The starting design is a 120-residue nanobody modelled against a DNA polymerase beta domain protein region from Eubacteriales.

Target: MLLTPEERKKYVTGWRRREEARREALEKRKLDALDKTKKAAGFLKEKYGVKVFLFGSLAWGGFWERSDIDLAVEGFSDTKNYFKVLGEVWDIVSPFNVDLVLLQDIDESFRKKIQADGIIL

Starting design: QVKLQQSGGGLVQPGGSLRLSCAASESILSNSSAGWYRQAPGNQRELVATISTEGETDYADSVKGRFTISRDNAKNTVYLQMNNLEPGDTAVYYCNLRHKSDDGNSRHYWGQGTQVTVSS

Co-folded model of the target and the binder:
């Protein structure tokens, strides 16, 4: 059964409205993620004395509905406490999940990319 | 893409036991450490237990002596054995794996969460 011209027009209009709403919700989600990222970075700098970089989709584009917050830290030496720190950061950025990367744990080329192209927080 | 599948939760009476599982879709546990977290409604997330790549464990004071974290590398699964459960253990439990790959990069994976409810 073929759609009438008016049914096709309603379908396209509905799709555009849903896409606009999705884009607006995504922008709100991105702004919320950035705000919580700043709070997490402040916490990390104050408590652990580290330098913090934002990387990944929130920093470089492509952020979407299920994107995590990607943070890298420089100068974190107490790696046995990694999961404690991850839990503290995760609570600050809730309801977003977070990927907390220690710069000493990654290869030199990726480390240099984050240091050059990441957003210093 | 590695995925973590959690299972083993449910409803249990006080004093009972549950074993939570966190299964990885790929063979990554030999170079991984893991953590279990929990979150009750309205509360902050709490780190419950950790196991290092070398097998060293650590526990929150609230669960010491009752909970045991372990792993089975052949099954690509991390476990949390929970004994003598109390109503205060009611929460959604999350696992996280931190894997250092052969290329030197660290990757982190979250499980989807599993509900544990302790009530009579």
């Amino acid at each position: 059964m073929l759609l009438t011209p008016e049914e096709r027009k309603k379908y396209v209009t509905g799709w555009r409205r849903r896409e606009e709403a999705r884009r607006e919700a995504l922008e709100k989600r991105k702004l919320d993620a950035l705000d919580k990222t700043k709070k997490a970075a402040g916490f990390l700098k104050e408590k652990y004395g580290v330098k913090v970089f934002l990387f990944g989709s929130l920093a470089w584009g492509g952020f979407w509905e299920r994107s995590d917050i990607d943070l890298a830290v420089e100068g974190f030496s107490d790696t046995k406490n990694y999961f404690k720190v991850l839990g503290e950061v995760w609570d600050i950025v809730s309801p977003f999940n977070v990927d907390l990367v220690l710069l000493q744990d990654i290869d030199e080329s990726f480390r240099k990319k984050i240091q050059a192209d990441g957003i210093i927080l | 893409q590695v995925k973590l599948q959690q299972s083993g939760g449910g409803l249990v009476q006080p004093g009972g036991s549950l074993r939570l599982s966190c299964a990885a879709s790929e063979s990554i546990l030999s170079n991984s450490s893991a953590g279990w977290y929990r979150q009750a409604p309205g509360n902050q997330r709490e780190l419950v237990a950790t196991i290092s790549t070398e097998g060293e464990t650590d526990y929150a004071d609230s669960v010491k002596g009752r909970f045991t974290i372990s792993r089975d590398n052949a099954k690509n699964t991390v476990y949390l054995q929970m004994n003598n459960l109390e109503p205060g253990d009611t929460a959604v439990y999350y696992c996280n794996l931190r894997h250092k790959s052969d290329d030197g990069n660290s990757r982190h994976y979250w499980g989807q969460g599993t509900q544990v409810t302790v009530s009579s």

Every structure and binding outcome here is computed, not measured. Numbering runs sequentially along each chain rather than by an antibody scheme.

The binder's Ser33, Tyr37, Leu47, Thr50 and Asn96 gather around target Phe83, while its framework residues Tyr37, Arg45, Tyr94 and Trp110 meet target Trp90. Its third binding loop, CDR3, reaches the target's Tyr82, Leu100, Asp105 and Asp107.

## Variant 1

With Ser106Gly and His108Phe in place, the target is predicted to be engaged about as well as by the starting design. Binder His108 hydrogen-bonds to the target's Tyr82 and Leu100 backbone. Phenylalanine instead rests against both and target Val101, and binder Lys100 settles against target Asp105, so packing may offset the lost bonds. Binder position 106 stays peripheral. The start remains the working design.

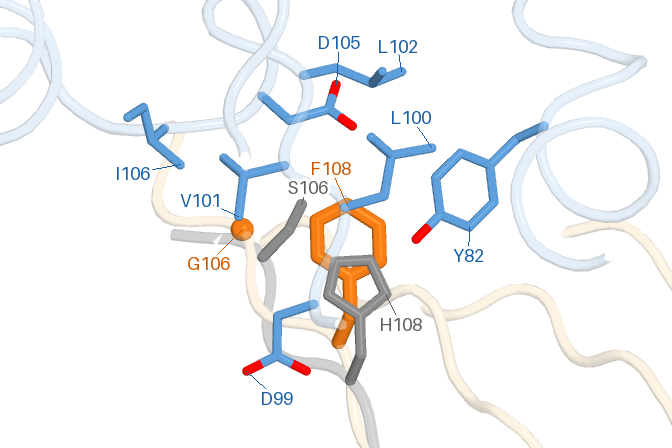
His108Phe and Ser106Gly near target Tyr82, Leu100 and Asp105, with old side chains gray, new ones orange and target residues blue. Each close-up shows one of several predicted models, with close polar atoms joined by dashes; the text goes by what most predictions agree on, which may be fewer bonds.

## Variant 2

Ser33Gly and Thr50Asn give a worse predicted binder. Both original side chains touch target Phe83. Removing one and making the other more polar may leave that ring less well covered, though the model yields no reliable complex to inspect.

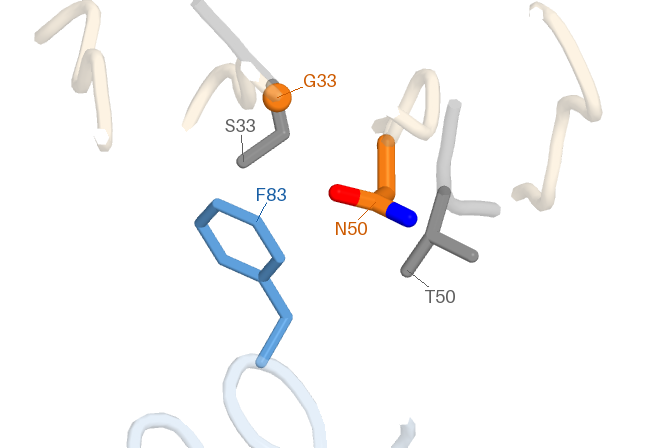
Thr50Asn and Ser33Gly beside target Phe83.

## Variant 3

With Thr50Leu and Asn105Phe, the binder is expected to bind far less tightly. Larger, nonpolar residues replace a threonine against target Phe83 and an asparagine bonded to the backbone of target Asp107. Crowding or the loss of that hydrogen bond could contribute, but the variant's placement is uncertain.

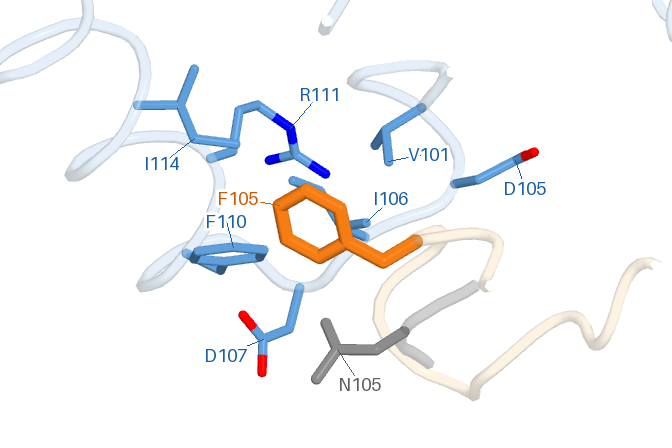
Asn105Phe, laid onto the earlier pose, near target Asp107 and Phe110.

## Variant 4

With Ser33Tyr and Lys100Met, the target is predicted to be engaged far worse than by the working design. Binder Lys100 only grazes target Asp105, whereas Ser33 lies against target Phe83, where a tyrosine may not fit. Without a dependable structure, the cause stays open.

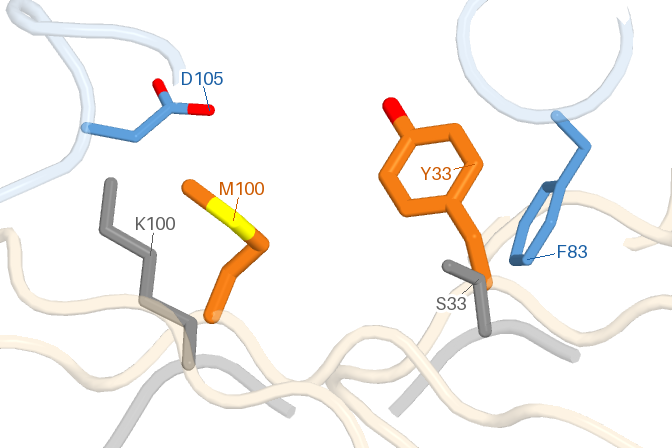
Ser33Tyr and Lys100Met with target Phe83 and Asp105.

## Variant 5

Ser33Arg and His108Trp make a much worse predicted binder. Both add bulk, one beside target Phe83 and the other where histidine bonds to target Tyr82 and Leu100. Overfilling is plausible, although no clear binding arrangement emerges.

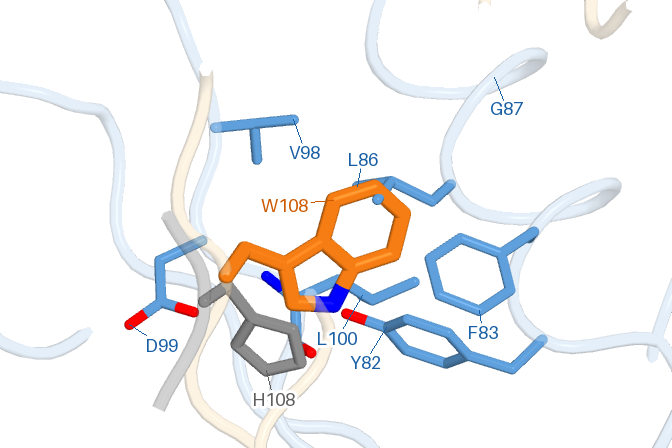
His108Trp, laid onto the earlier pose, near target Tyr82, Leu86 and Leu100.

## Variant 6

With Asn96Asp and Arg98Asn, the binder is expected to bind less tightly. The first puts a negative charge beside target Phe83, on a face already rich in aspartates. The second removes an arginine that lies across target Tyr82 and Phe83 and forms a salt bridge with target Asp105. Either could hurt, and the new contacts cannot be assigned.

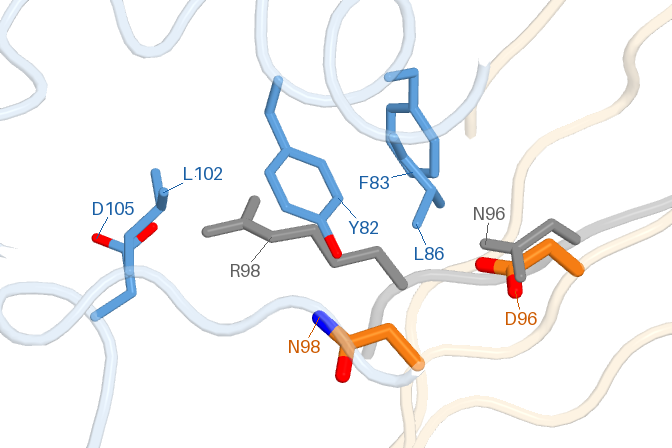
Arg98Asn and Asn96Asp near target Tyr82, Phe83 and Asp105.

## Variant 7

With Asn31Leu, Asn105Ser and His108Asn in place, predicted engagement is far better than the working design's. Binder Asn108 keeps the hydrogen bond to target Tyr82, lies against target Leu86, and bonds to target Asp99 through both side chain and backbone. A compact amide seems to suit these polar partners.

Binder Ser105 meets target Phe110, while the bond to target Asp107 now comes from the backbone of binder Gly104. Binder Arg107 also reaches target Asp99, and Leu31 makes no lasting contact. No replacement can be credited alone, and all three enter the working design.

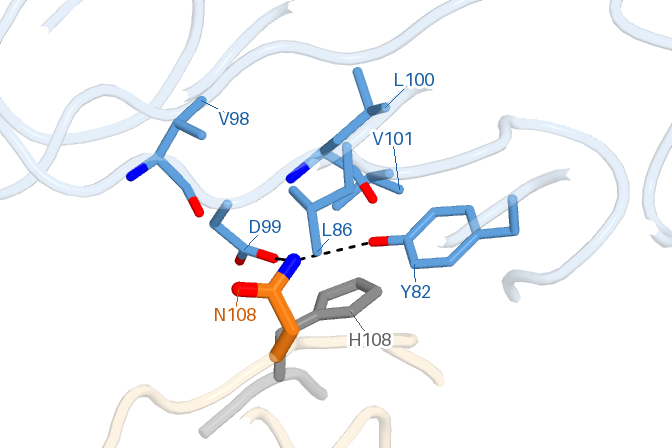
His108Asn among target Tyr82, Leu86 and Asp99.

## Variant 8

Ala34Tyr and Asn108Val yield a far worse predicted binder. Valine cannot reproduce the amide's hydrogen bonds to target Tyr82 and Asp99, and tyrosine adds a large ring where alanine just brushes target Phe83. Both explanations are tentative, since the complex is poorly defined.

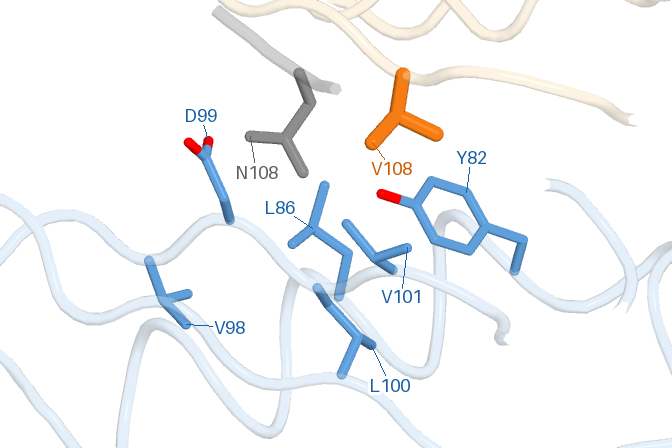
Asn108Val near target Tyr82, Leu86 and Asp99.

## Variant 9

With Arg98Leu and Lys100Tyr, the binder is expected to bind more tightly. Leu98 retains contact with target Tyr82 but gives up target Phe83 and the salt bridge to target Asp105. Tyr100 hydrogen-bonds to that aspartate, which lysine simply rested against.

Binder Asn108 trades its side-chain bond to target Asp99 for one to the target's Leu100 backbone, and binder Arg107 loses its packing and salt bridge with target Asp99. Fit may matter more here than charge pairing. Both replacements join the working design.

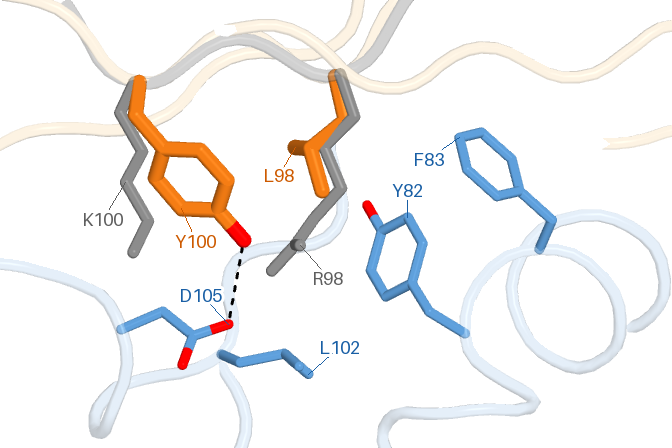
Arg98Leu and Lys100Tyr near target Tyr82, Phe83 and Asp105.

## Variant 10

With Gly35Arg, Leu98Val and Asp103Ser, the target is predicted to be engaged far worse. Arginine may lack room where glycine skims target Phe83, and valine may fall short of target Tyr82. Binder Asp103 has only marginal contact with target Asp107 to lose. The model cannot place this variant reliably.

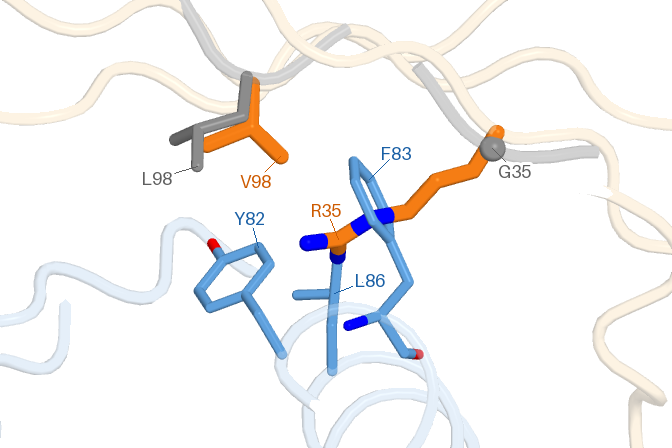
Gly35Arg and Leu98Val, laid onto the earlier pose, near target Tyr82, Phe83 and Leu86.

## Variant 11

Gly35Leu, Tyr100Ser and Gly104Ala produce a much worse predicted binder. Serine may be too short to replace tyrosine against target Asp105. The other replacements add side chains near target Phe83 and at the backbone bond to target Asp107, where glycine's flexibility may matter. No trustworthy structure distinguishes these possibilities.

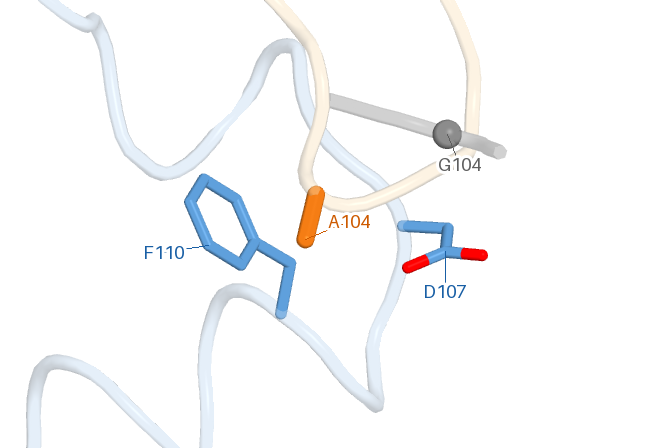
Gly104Ala, laid onto the earlier pose, near target Asp107 and Phe110.

## Variant 12

With Ser33Met, Gly104Arg and Ser106Met, binding is expected to be far weaker. Met33 still touches target Phe83, now joined by binder Leu98. Met106 gains packing against target Tyr82, Val101, Leu102 and Asp105, plus a backbone bond to the last.

However, binder position 104 loses its backbone bond to target Asp107, Ser105 leaves target Phe110, and Arg45 loses a salt bridge to target Asp91. The added contacts apparently fail to repay these losses.

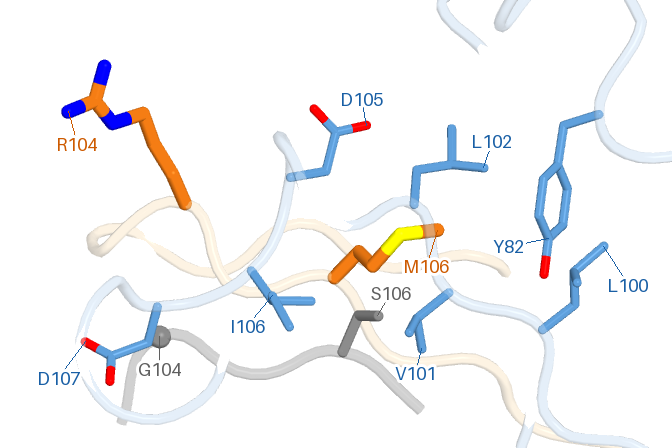
Ser106Met and Gly104Arg near target Tyr82, Asp105 and Asp107.

## Variant 13

With Glu54Asp and Tyr100Arg in place, predicted engagement is worse than the working design's. Binder position 54 has no stable target contact either way. Arg100 stays against target Asp105, bonding to its backbone and adding a salt bridge. These contacts do not explain the decline.

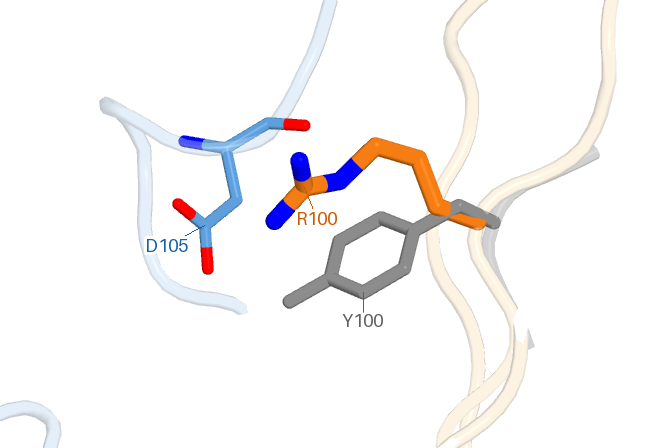
Tyr100Arg beside target Asp105.

## Variant 14

Gly104Ala, Ser105Asn and Asn108Arg give a far worse predicted binder. The first two enlarge the loop residues meeting target Asp107 and Phe110. Arginine could complement target Asp99 in charge, but may be too long for asparagine's site. The resulting geometry is unresolved.

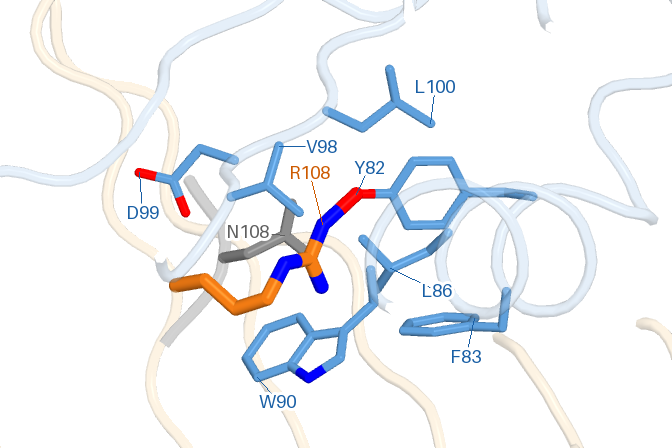
Asn108Arg near target Tyr82, Leu86 and Asp99.

## Variant 15

With Tyr100His and Asn108Ile, the binder is expected to bind much less tightly. His100 scarcely reaches target Asp105. Ile108 sits against target Tyr82, Leu86 and Asp99, but makes none of asparagine's hydrogen bonds. Lost polar bonding at both positions is a likely cause.

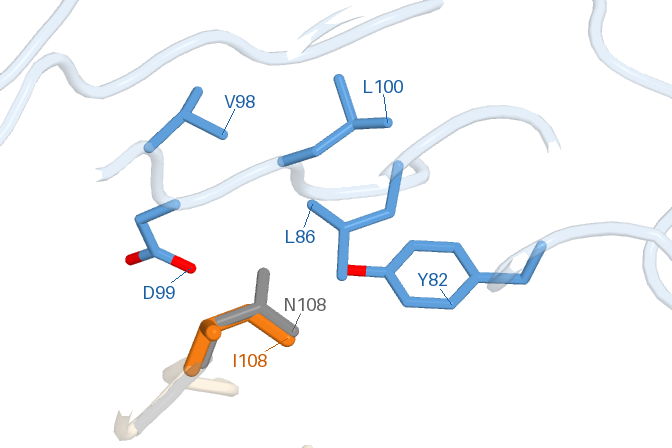
Asn108Ile among target Tyr82, Leu86 and Asp99.

## Variant 16

With Ser33Asn, Thr50Asp and Asn96Arg, the target is predicted to be engaged far worse. Asn33 stays on target Phe83, but Asp50 hardly touches it, and Arg96 leaves it for the target's Leu86, Trp90 and Val98 backbone. Despite some new contacts elsewhere, binder Arg45 loses its salt bridge to target Asp91, and Tyr100 its hydrogen bond to target Asp105. Disturbing the cover over target Phe83 may unsettle the wider interface.

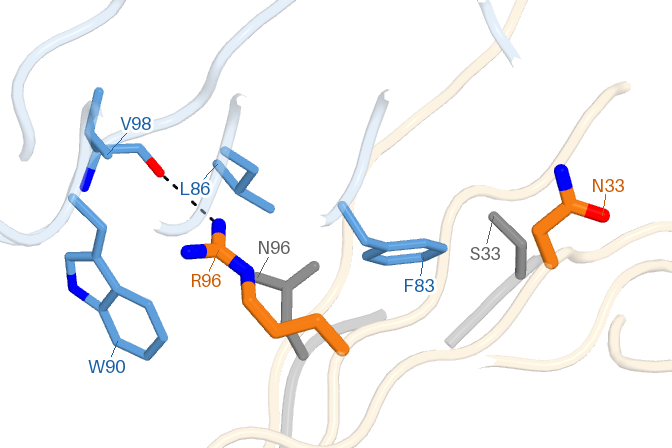
Asn96Arg and Ser33Asn near target Phe83, Leu86, Trp90 and Val98.

## The final design

The best predicted binder is variant 9, far ahead of the start. It carries Asn31Leu, Arg98Leu, Lys100Tyr, Asn105Ser and His108Asn.

Final design: QVKLQQSGGGLVQPGGSLRLSCAASESILSLSSAGWYRQAPGNQRELVATISTEGETDYADSVKGRFTISRDNAKNTVYLQMNNLEPGDTAVYYCNLLHYSDDGSSRNYWGQGTQVTVSS

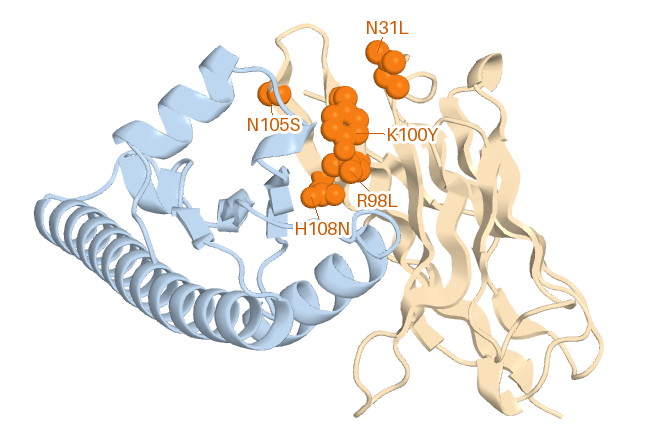
The final complex, with the target pale blue, the binder pale orange and side chains that differ from the start as orange spheres.

The predictions favor a binder that covers target Phe83 with compact Ser33, Thr50 and Asn96 alongside Tyr37 and Leu47. Its Tyr37, Arg45, Tyr94 and Trp110 hold target Trp90, with Arg45 also pairing with target Asp91, though no variant tests these framework residues.

In CDR3, they favor nonpolar Leu98 against target Tyr82, hydrogen-bonding Tyr100 at target Asp105, flexible Gly104 at the target's Asp107 backbone, and small Ser105 against target Phe110. Binder position 108 appears best served by a short amide that bonds to target Tyr82, Asp99 and Leu100.

They disfavor added bulk at binder positions 33 to 35 and 104, new charges around target Phe83, and branched nonpolar or long charged substitutes for binder Asn108. Because every variant combines replacements, these preferences for individual positions remain inferences.